# Tuning an antibody against a bacterial glutaredoxin-related protein

The surface this antibody covers is a patchwork of helices and loops, rich in acidic side chains, with arginines and hydrophobic residues among them. It belongs to a bacterial glutaredoxin-related protein, and the binder is an Fv, a pair of heavy and light variable domains. Every structure here, and every verdict on whether binding rises, falls or holds, comes from computation rather than measurement.

Target: MILFYGSEICIDCRNTLAILKARKLEDQFRFIDMTANTDNMKAFFTLRDREAAFAPAREGENGRSFIGIPAFVKEDGKVTLDLDEALGWLGQPPVREEEIVEK

Starting antibody: VH: QVQLVQSGAEVKKPGASVKVSCKASGYLPTRLLFNWMRQAPGQGLEWMGWILYADGDTTYADKFQGRVTFTLDTSISTAYMELSRLRSDDTAVYYCARGKPSYLRVFFYWGQGTLVTVSS VL: DVVMTQSPLSLPVTLGQPASISCRSSQSLLNSYGNNDLHWYLQKPGQSPQLLIYLASNRASGVPDRFSGSGSGTDFTLKISRVEAEDVGVYYCMQSRQVPLTFGQGTKLEIK

In silico complex, binder last:
């Protein structure tokens, strides 16, 4: 079970959800909407504030931070912000351009 | 399979402008920096700046500030670099490059390059 | 600006022999997470640059294990354990710790 931190207001997260549905992988991921309630928000920020994968998100650019979603957490605790890497954990091929629903 | 395909070679006169396109195919998350570099004939690589795909926020190297403009057309997954008031020493191959979400400033993918020749 | 200095600038090598390229930065490239924001690219004749090594020591996908990167702070090395004909080209280090991003001058590797 891979944790998927995201939000439906994020286009990259919506595209991720659509890809997982089209590939029938929804049962391999647990979506955690970090904008749904404060408990989910606290869980996400606890992860974001300490994990190395979020270093670019914390540093940001021009004084503006990035949220760092979608983010994926493997069962052993490995973290990535790269959907292709998370798909690779399941032996799945990289995302194909035709799978991107929103631009 | 991420691929960056740039527009074709250009020949320009001094004082003109040039606009180079860089079309991304494959997976394109919005939290990426599209970088632009150039390489004069027989010379090294020079970073010109980047544009953040998510919101179009730009950073330009000081040398190009005021002459370069980066733009996006996200409907066709394309970044643009426009360089104005061209001089003969702007003759170079121009490259676009991008990273990955966890490695924003690492150039995992490069375009094929666009030769811009500026001659009188 | 962070100045990147490569040595040597020209590197003639006999096939099958090792090669070593040095890259020094005018400021530390070590970030707060213990990674060095130093990357190596190879530009083969007539081609775009391609990523070889990122964060000082990680090989990019598809890069042969005869390539290795090491170093920390201001002093970095790219090594090729046994040079092959396909390794000919110009090697660049690049720092991404500070804006503007800056490259070394390049090291031209040639078979002698």
């Amino acid at each position: 079970m891979i944790l998927f931190y995201g939000s439906e207001i994020c286009i990259d997260c919506r595209n991720t959800l659509a890809i997982l549905k089209a590939r029938k992988l929804e049962d391999q991921f647990r979506f955690i909407d970090m904008t749904a309630n404060t408990d989910n928000m606290k869980a996400f920020f606890t992860l974001r504030d300490r994990e190395a994968a979020f270093a670019p998100a914390r540093e940001g650019e021009n004084g503006r931070s990035f949220i760092g979603i979608p983010a994926f957490v493997k069962e052993d605790g490995k973290v990535t912000l790269d959907l292709d890497e998370a798909l690779g954990w399941l032996g799945q091929p990289p995302v194909r351009e035709e799978e991107i629903v929103e631009k | 399979q991420v691929q960056l395909v740039q527009s074709g070679a250009e020949v320009k006169k001094p004082g003109a402008s040039v606009k180079v396109s860089c079309k991304a195919s494959g997976y394109l998350p919005t939290r990426l920096l599209f970088n632009w570099m150039r390489q004069a004939p027989g010379q090294g690589l020079e970073w010109m700046g980047w544009i953040l795909y998510a919101d179009g926020d730009t950073t330009y190297a000081d040398k190009f500030q005021g002459r370069v403009t980066f733009t996006l057309d996200t409907s066709i997954s394309t970044a643009y670099m426009e360089l104005s008031r061209l001089r003969s020493d702007d003759t170079a191959v121009y490259y676009c490059a991008r990273g990955k979400p966890s490695y924003l400033r690492v150039f995992f993918y490069w375009g094929q390059g666009t030769l811009v020749t500026v001659s009188s | 600006d962070v100045v990147m200095t490569q040595s040597p600038l020209s590197l003639p090598v006999t096939l099958g022999q090792p090669a070593s390229i040095s890259c020094r930065s005018s400021q530390s490239l070590l970030n707060s997470y213990g990674n060095n924001d130093l990357h190596w690219y190879l530009q083969k004749p007539g081609q775009s640059p391609q990523l070889l090594i990122y964060l000082a020591s990680n090989r990019a996908s598809g890069v042969p294990d005869r390539f290795s990167g090491s170093g920390s702070g201001t002093d970095f090395t790219l090594k090729i354990s046994r040079v092959e004909a396909e390794d000919v080209g110009v090697y660049y280090c690049m720092q991404s710790r500070q804006v503007p991003l800056t490259f070394g001058q390049g090291t031209k590797l040639e078979i002698k």

Numbering runs sequentially along each chain, and antibody residues are marked heavy or light. Each round mutates the parent, the best design so far.

## Round 1

Real talk: is heavy Asp57Glu bad news for binding? No, the predicted news is neutral. Both side chains hydrogen-bond from CDR-H2 to target Asn62, so the extra length seems to matter little. The parent keeps its aspartate.

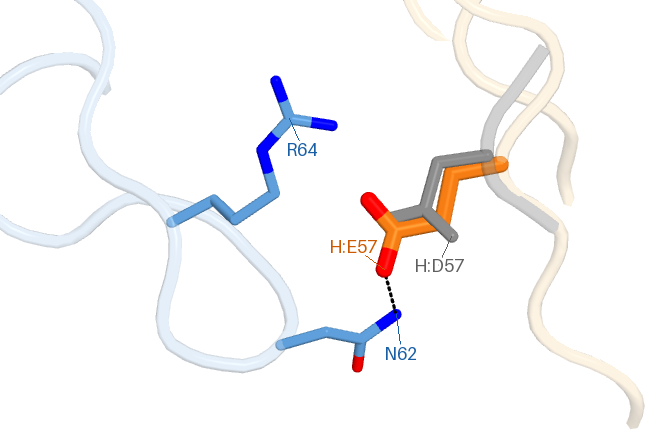
Heavy Asp57Glu, with the old side chain in gray, the new in orange, and target Asn62 and Arg64 in blue. In every panel, a dashed line is a polar contact in that particular model; some don't hold up in repeat predictions, and the text doesn't count them.

## Round 2

Do heavy Asp55Trp and Thr59Leu strengthen binding? No, predicted binding gets weaker, and both are dropped.

Heavy position 55 trades a salt bridge with target Arg64 for packing against Arg64 and Phe66, while heavy position 59 only grazes target Asn62 either way. Heavy Asp57 picks up the bridge but loses its hydrogen bond to target Asn62. The bulky ring may unsettle this polar network, though neither mutation is tested alone.

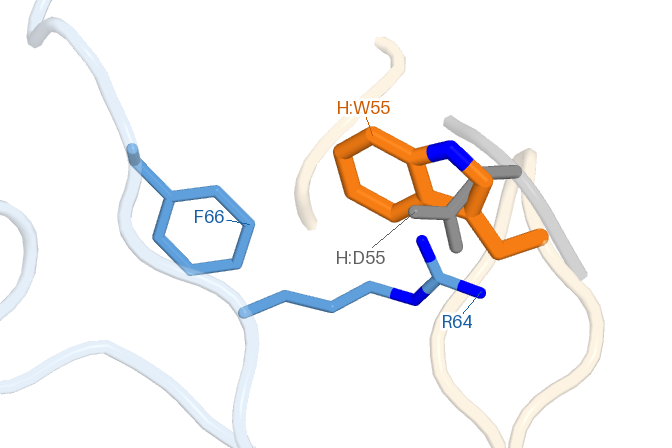
Heavy Asp55Trp beside target Arg64 and Phe66.

## Round 3

Should heavy Pro29Ala go into affinity maturation? No; it is predicted to undermine binding, so proline stays. Both residues merely brush target Asp12, and heavy Arg31 even gains contacts with target Leu81. The contacts do not explain the loss; perhaps proline's rigid ring holds CDR-H1 in shape.

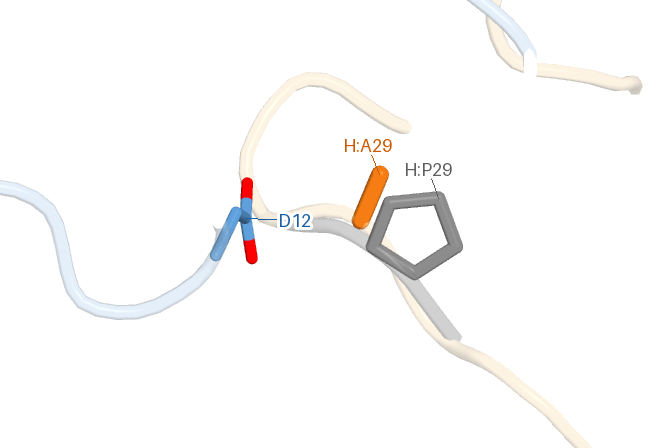
Heavy Pro29Ala near target Asp12.

## Round 4

With heavy Lys100Arg and light Val99Ser, would the complex be more or less stable? More stable, by prediction, and both enter the parent.

The lysine in CDR-H3 hardly reaches target Asp82, whereas arginine lies against it and forms a salt bridge, a pairing that suits its broad guanidinium group. Heavy Thr59 also gains a hydrogen bond to target Asn62. Light position 99 has no lasting target contact before or after, but the two mutations' contributions cannot be separated.

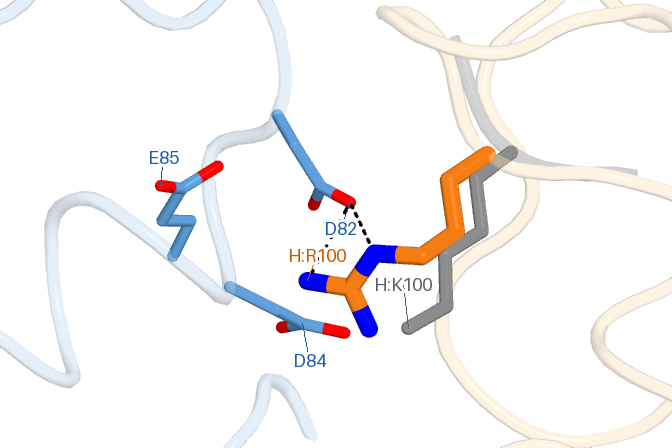
Heavy Lys100Arg with target Asp82, Asp84 and Glu85.

## Round 5

Are heavy Leu52Glu and Pro101Leu bad news for binding? Yes, predicted binding suffers badly, and the parent stands.

In the parent, heavy Leu52 rests on target Phe66, and heavy Pro101 on target Leu81 and Asp82. The mutant cannot be placed reliably on the target, so its contacts are unknown. A charge beside an aromatic ring, a CDR-H3 loosened by losing proline, or both could be responsible.

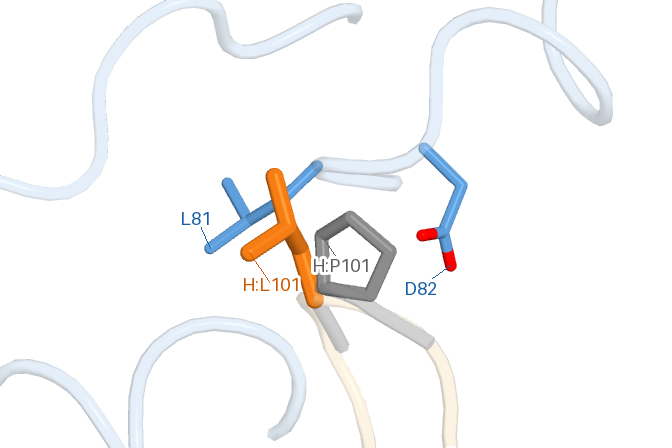
Heavy Pro101Leu with target Leu81 and Asp82.

## Round 6

Do heavy Pro29Glu and Arg105Asn tighten the antibody's hold? No, modelled binding weakens, and neither is kept.

The glutamate brings a negative charge close to target Asp12. The asparagine reduces a salt bridge with target Glu61 to a hydrogen bond, and heavy Leu104 comes off target Phe66. Either mutation could hurt, and round 3 suggests that losing proline is costly even without repulsion.

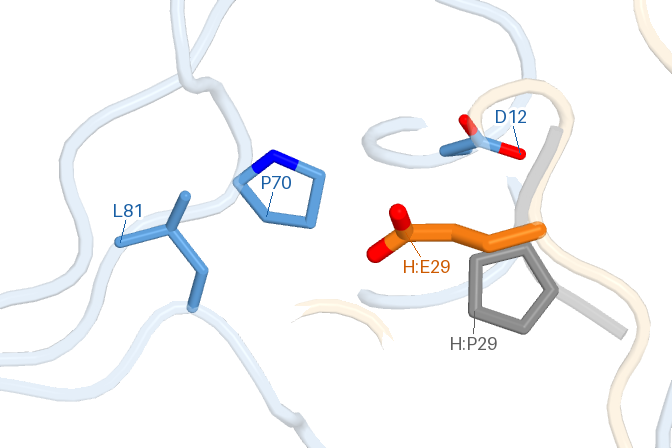
Heavy Pro29Glu among target Asp12, Pro70 and Leu81.

## Round 7

Do heavy Asp55Asn and light Tyr33Ile belong in affinity maturation? They are optional; computed binding seems unaffected, and the parent is unchanged.

The asparagine gives up the salt bridge to target Arg64. The isoleucine loses tyrosine's packing and hydrogen bond with target Arg58, settling against Ala52 and Ala55. Neither lost interaction looks essential, which suggests that round 2 involves more than a missing charge.

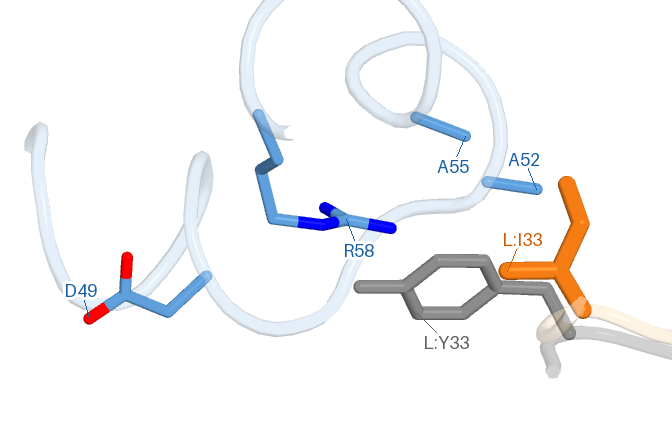
Light Tyr33Ile with target Asp49, Ala52, Ala55 and Arg58.

## Round 8

If light Tyr33Asp went in, would the complex be more or less stable? About equally stable in the model, so tyrosine remains. Aspartate still touches target Ala55 and replaces the ring's contacts with target Arg58 by a salt bridge, apparently an even trade.

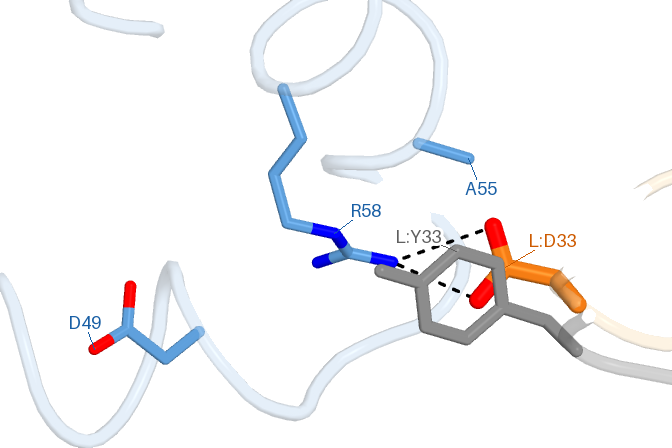
Light Tyr33Asp with target Asp49, Ala55 and Arg58.

## Round 9

Honestly, does heavy Leu33Lys spell trouble? No, the prediction is neutral, and the parent keeps leucine. Lysine preserves the packing against target Glu61 and adds a salt bridge. The cost of stripping water from the charges may cancel their attraction.

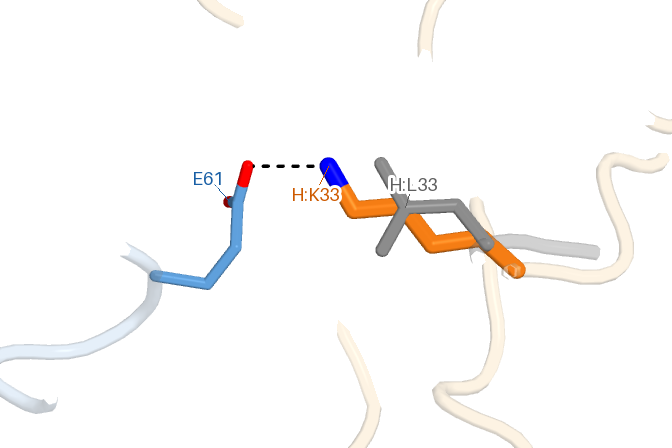
Heavy Leu33Lys beside target Glu61.

## Round 10

Do heavy Thr58Asp and Leu104Phe strengthen binding? No, predicted binding stays about the same, and neither is adopted.

Heavy position 58 loses its backbone hydrogen bond to target Asn62, while heavy Arg105 gains bonds to target Glu59 and Gly60. Phenylalanine covers target Pro56 and Phe66 as leucine does, so this patch seems to accept either hydrophobic shape.

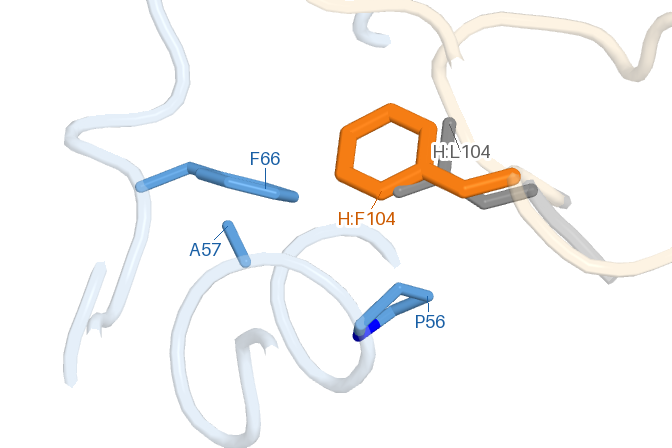
Heavy Leu104Phe with target Pro56, Ala57 and Phe66.

## Round 11

Should heavy Ser102Asn go into affinity maturation? Yes; it is predicted to boost binding, and it joins the parent.

Both residues hydrogen-bond to target Thr80 and the backbone of Leu81, so the direct partners do not explain the gain. The longer amide may seat CDR-H3 better, since heavy Arg100 now forms a salt bridge with target Glu85. Heavy Tyr27 also shifts from target Ile100 to Asp84.

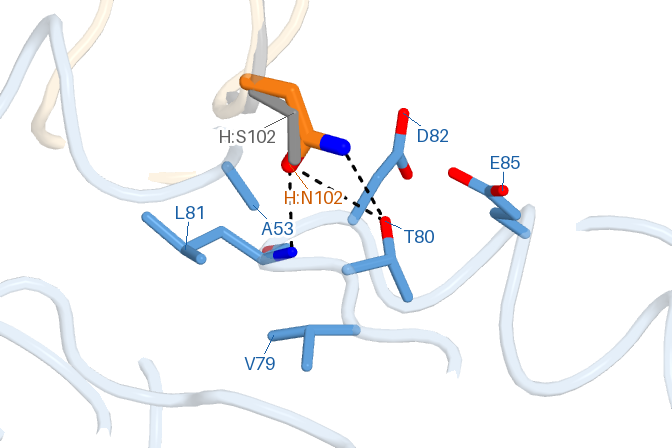
Heavy Ser102Asn with target Thr80, Leu81, Asp82 and Glu85.

## Round 12

Would heavy Thr58Asn and Asn102Val leave the complex more or less stable? Far less stable, the model says, and both are discarded.

Valine touches target Leu81 but has no polar group to keep the hydrogen bonds to Thr80 and the Leu81 backbone. Heavy position 58 only skims target Asn62 before and after. The lost bonds are a plausible cause, although the pair leaves that unproven.

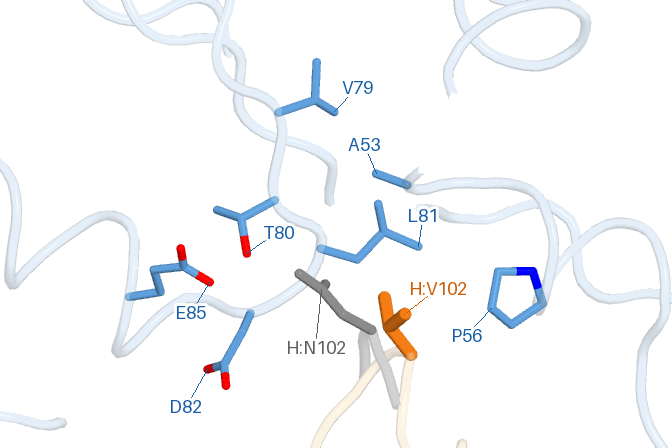
Heavy Asn102Val with target Thr80, Leu81, Asp82 and Glu85.

## Round 13

Is heavy Thr30His bad news for binding? No, good news: predicted binding rises, and this becomes the parent.

Histidine keeps threonine's hydrogen bonds to target Asp12, while its packing moves from Asp12 to Ile11 and Lys103, and it bonds to the Lys103 backbone. The larger polar ring seems to tie these parts of the target together. Heavy Gly26 and Arg31 gain backbone hydrogen bonds to target Glu97 and Asp12 respectively, though heavy Arg100 loses its bridge to target Glu85.

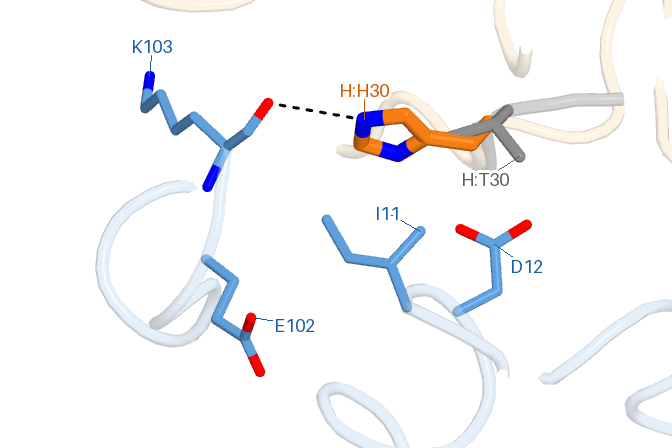
Heavy Thr30His among target Ile11, Asp12, Glu102 and Lys103.

## Round 14

Does heavy Pro29Tyr strengthen binding? No, binding is expected to weaken, and proline stays.

Where proline scarcely meets the target, tyrosine presses against Asp12, Pro70 and Leu83 and bonds to the Leu83 backbone. But its neighbours pay: heavy Gly26 and His30 lose their hydrogen bonds to target Glu97 and Lys103, and heavy Tyr27 leaves target Leu83. Again, proline appears to organize the loop.

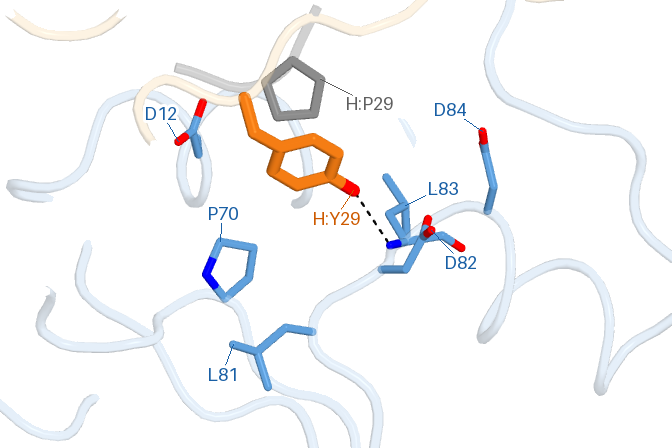
Heavy Pro29Tyr with target Asp12, Pro70 and Leu83.

## Round 15

On this parent, should heavy Asp57Glu go into affinity maturation? It is optional; predicted binding is about the same, so aspartate stays. Heavy Asp57 now forms a salt bridge with target Arg64. Glutamate keeps it and adds some packing, so either acid seems to serve.

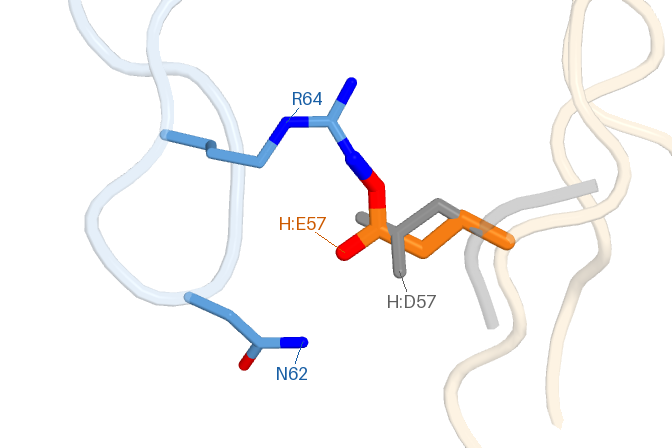
Heavy Asp57Glu beside target Asn62 and Arg64.

## Round 16

If heavy Leu104Arg and light Tyr33Asp went in, would the complex be more or less stable? Less stable, by prediction, so the parent stands.

Arginine stays against target Phe66 but loses Pro56, and heavy Arg31 sheds contacts with target Asp12, Gly68 and Ile69. The aspartate again pairs with target Arg58, while losing tyrosine's contact with Ala52. Because it is neutral alone on an earlier parent, suspicion falls on the arginine, a charge placed on a hydrophobic patch.

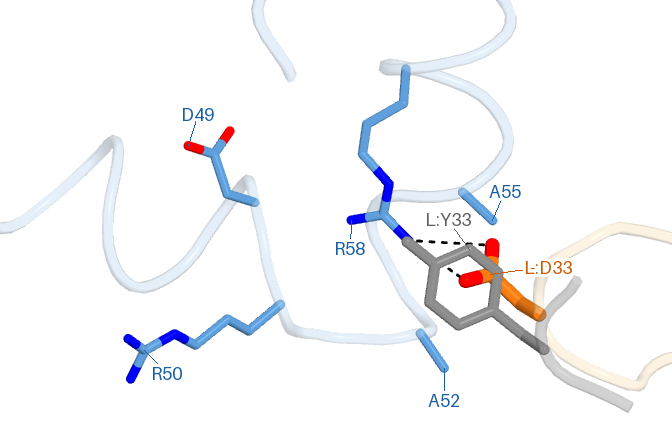
Light Tyr33Asp with target Ala52, Ala55 and Arg58.

## What does this target want?

The best design carries heavy Thr30His, Lys100Arg and Ser102Asn, plus light Val99Ser. It is predicted to bind far better than the starting antibody, with a confidently modelled interface.

Final antibody: VH: QVQLVQSGAEVKKPGASVKVSCKASGYLPHRLLFNWMRQAPGQGLEWMGWILYADGDTTYADKFQGRVTFTLDTSISTAYMELSRLRSDDTAVYYCARGRPNYLRVFFYWGQGTLVTVSS VL: DVVMTQSPLSLPVTLGQPASISCRSSQSLLNSYGNNDLHWYLQKPGQSPQLLIYLASNRASGVPDRFSGSGSGTDFTLKISRVEAEDVGVYYCMQSRQSPLTFGQGTKLEIK

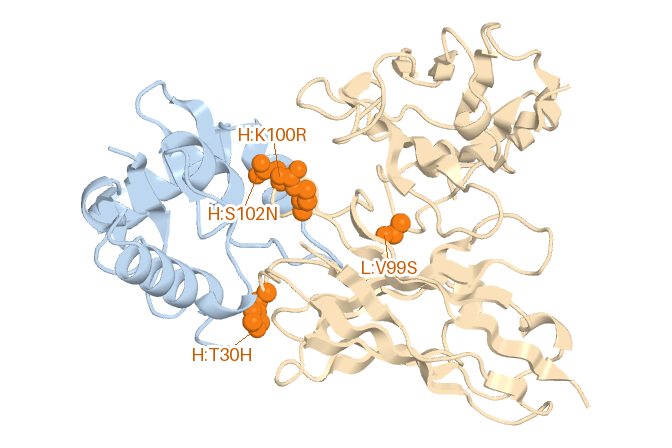
The final complex, with the target in pale blue, the antibody in pale orange, and side chains that differ from the start as orange spheres.

In CDR-H3, the predictions favor arginine at heavy 100 facing target Asp82, though it is tested only alongside light Val99Ser, and asparagine at heavy 102 bonding to target Thr80, Leu81 and Glu85. Heavy 104 suits a hydrophobic residue over target Pro56 and Phe66. They also favor keeping heavy Leu52 against target Phe66, heavy Pro101 against target Leu81, and heavy Arg105, which joins light Arg97 at target Glu59.

In CDR-H1, they favor proline at heavy 29 and histidine at heavy 30, beside heavy Arg31 and its hydrogen bonds to the target backbone. There is more freedom at light 33 and heavy 33, while heavy 57 accepts either acid and heavy 55 appears to tolerate asparagine.

The predictions argue against replacing heavy Pro29, even for more contact. Less certainly, since the evidence comes from paired mutations, they disfavor charge at heavy 52 or 104, bulk at heavy 55, and a nonpolar side chain at heavy 102.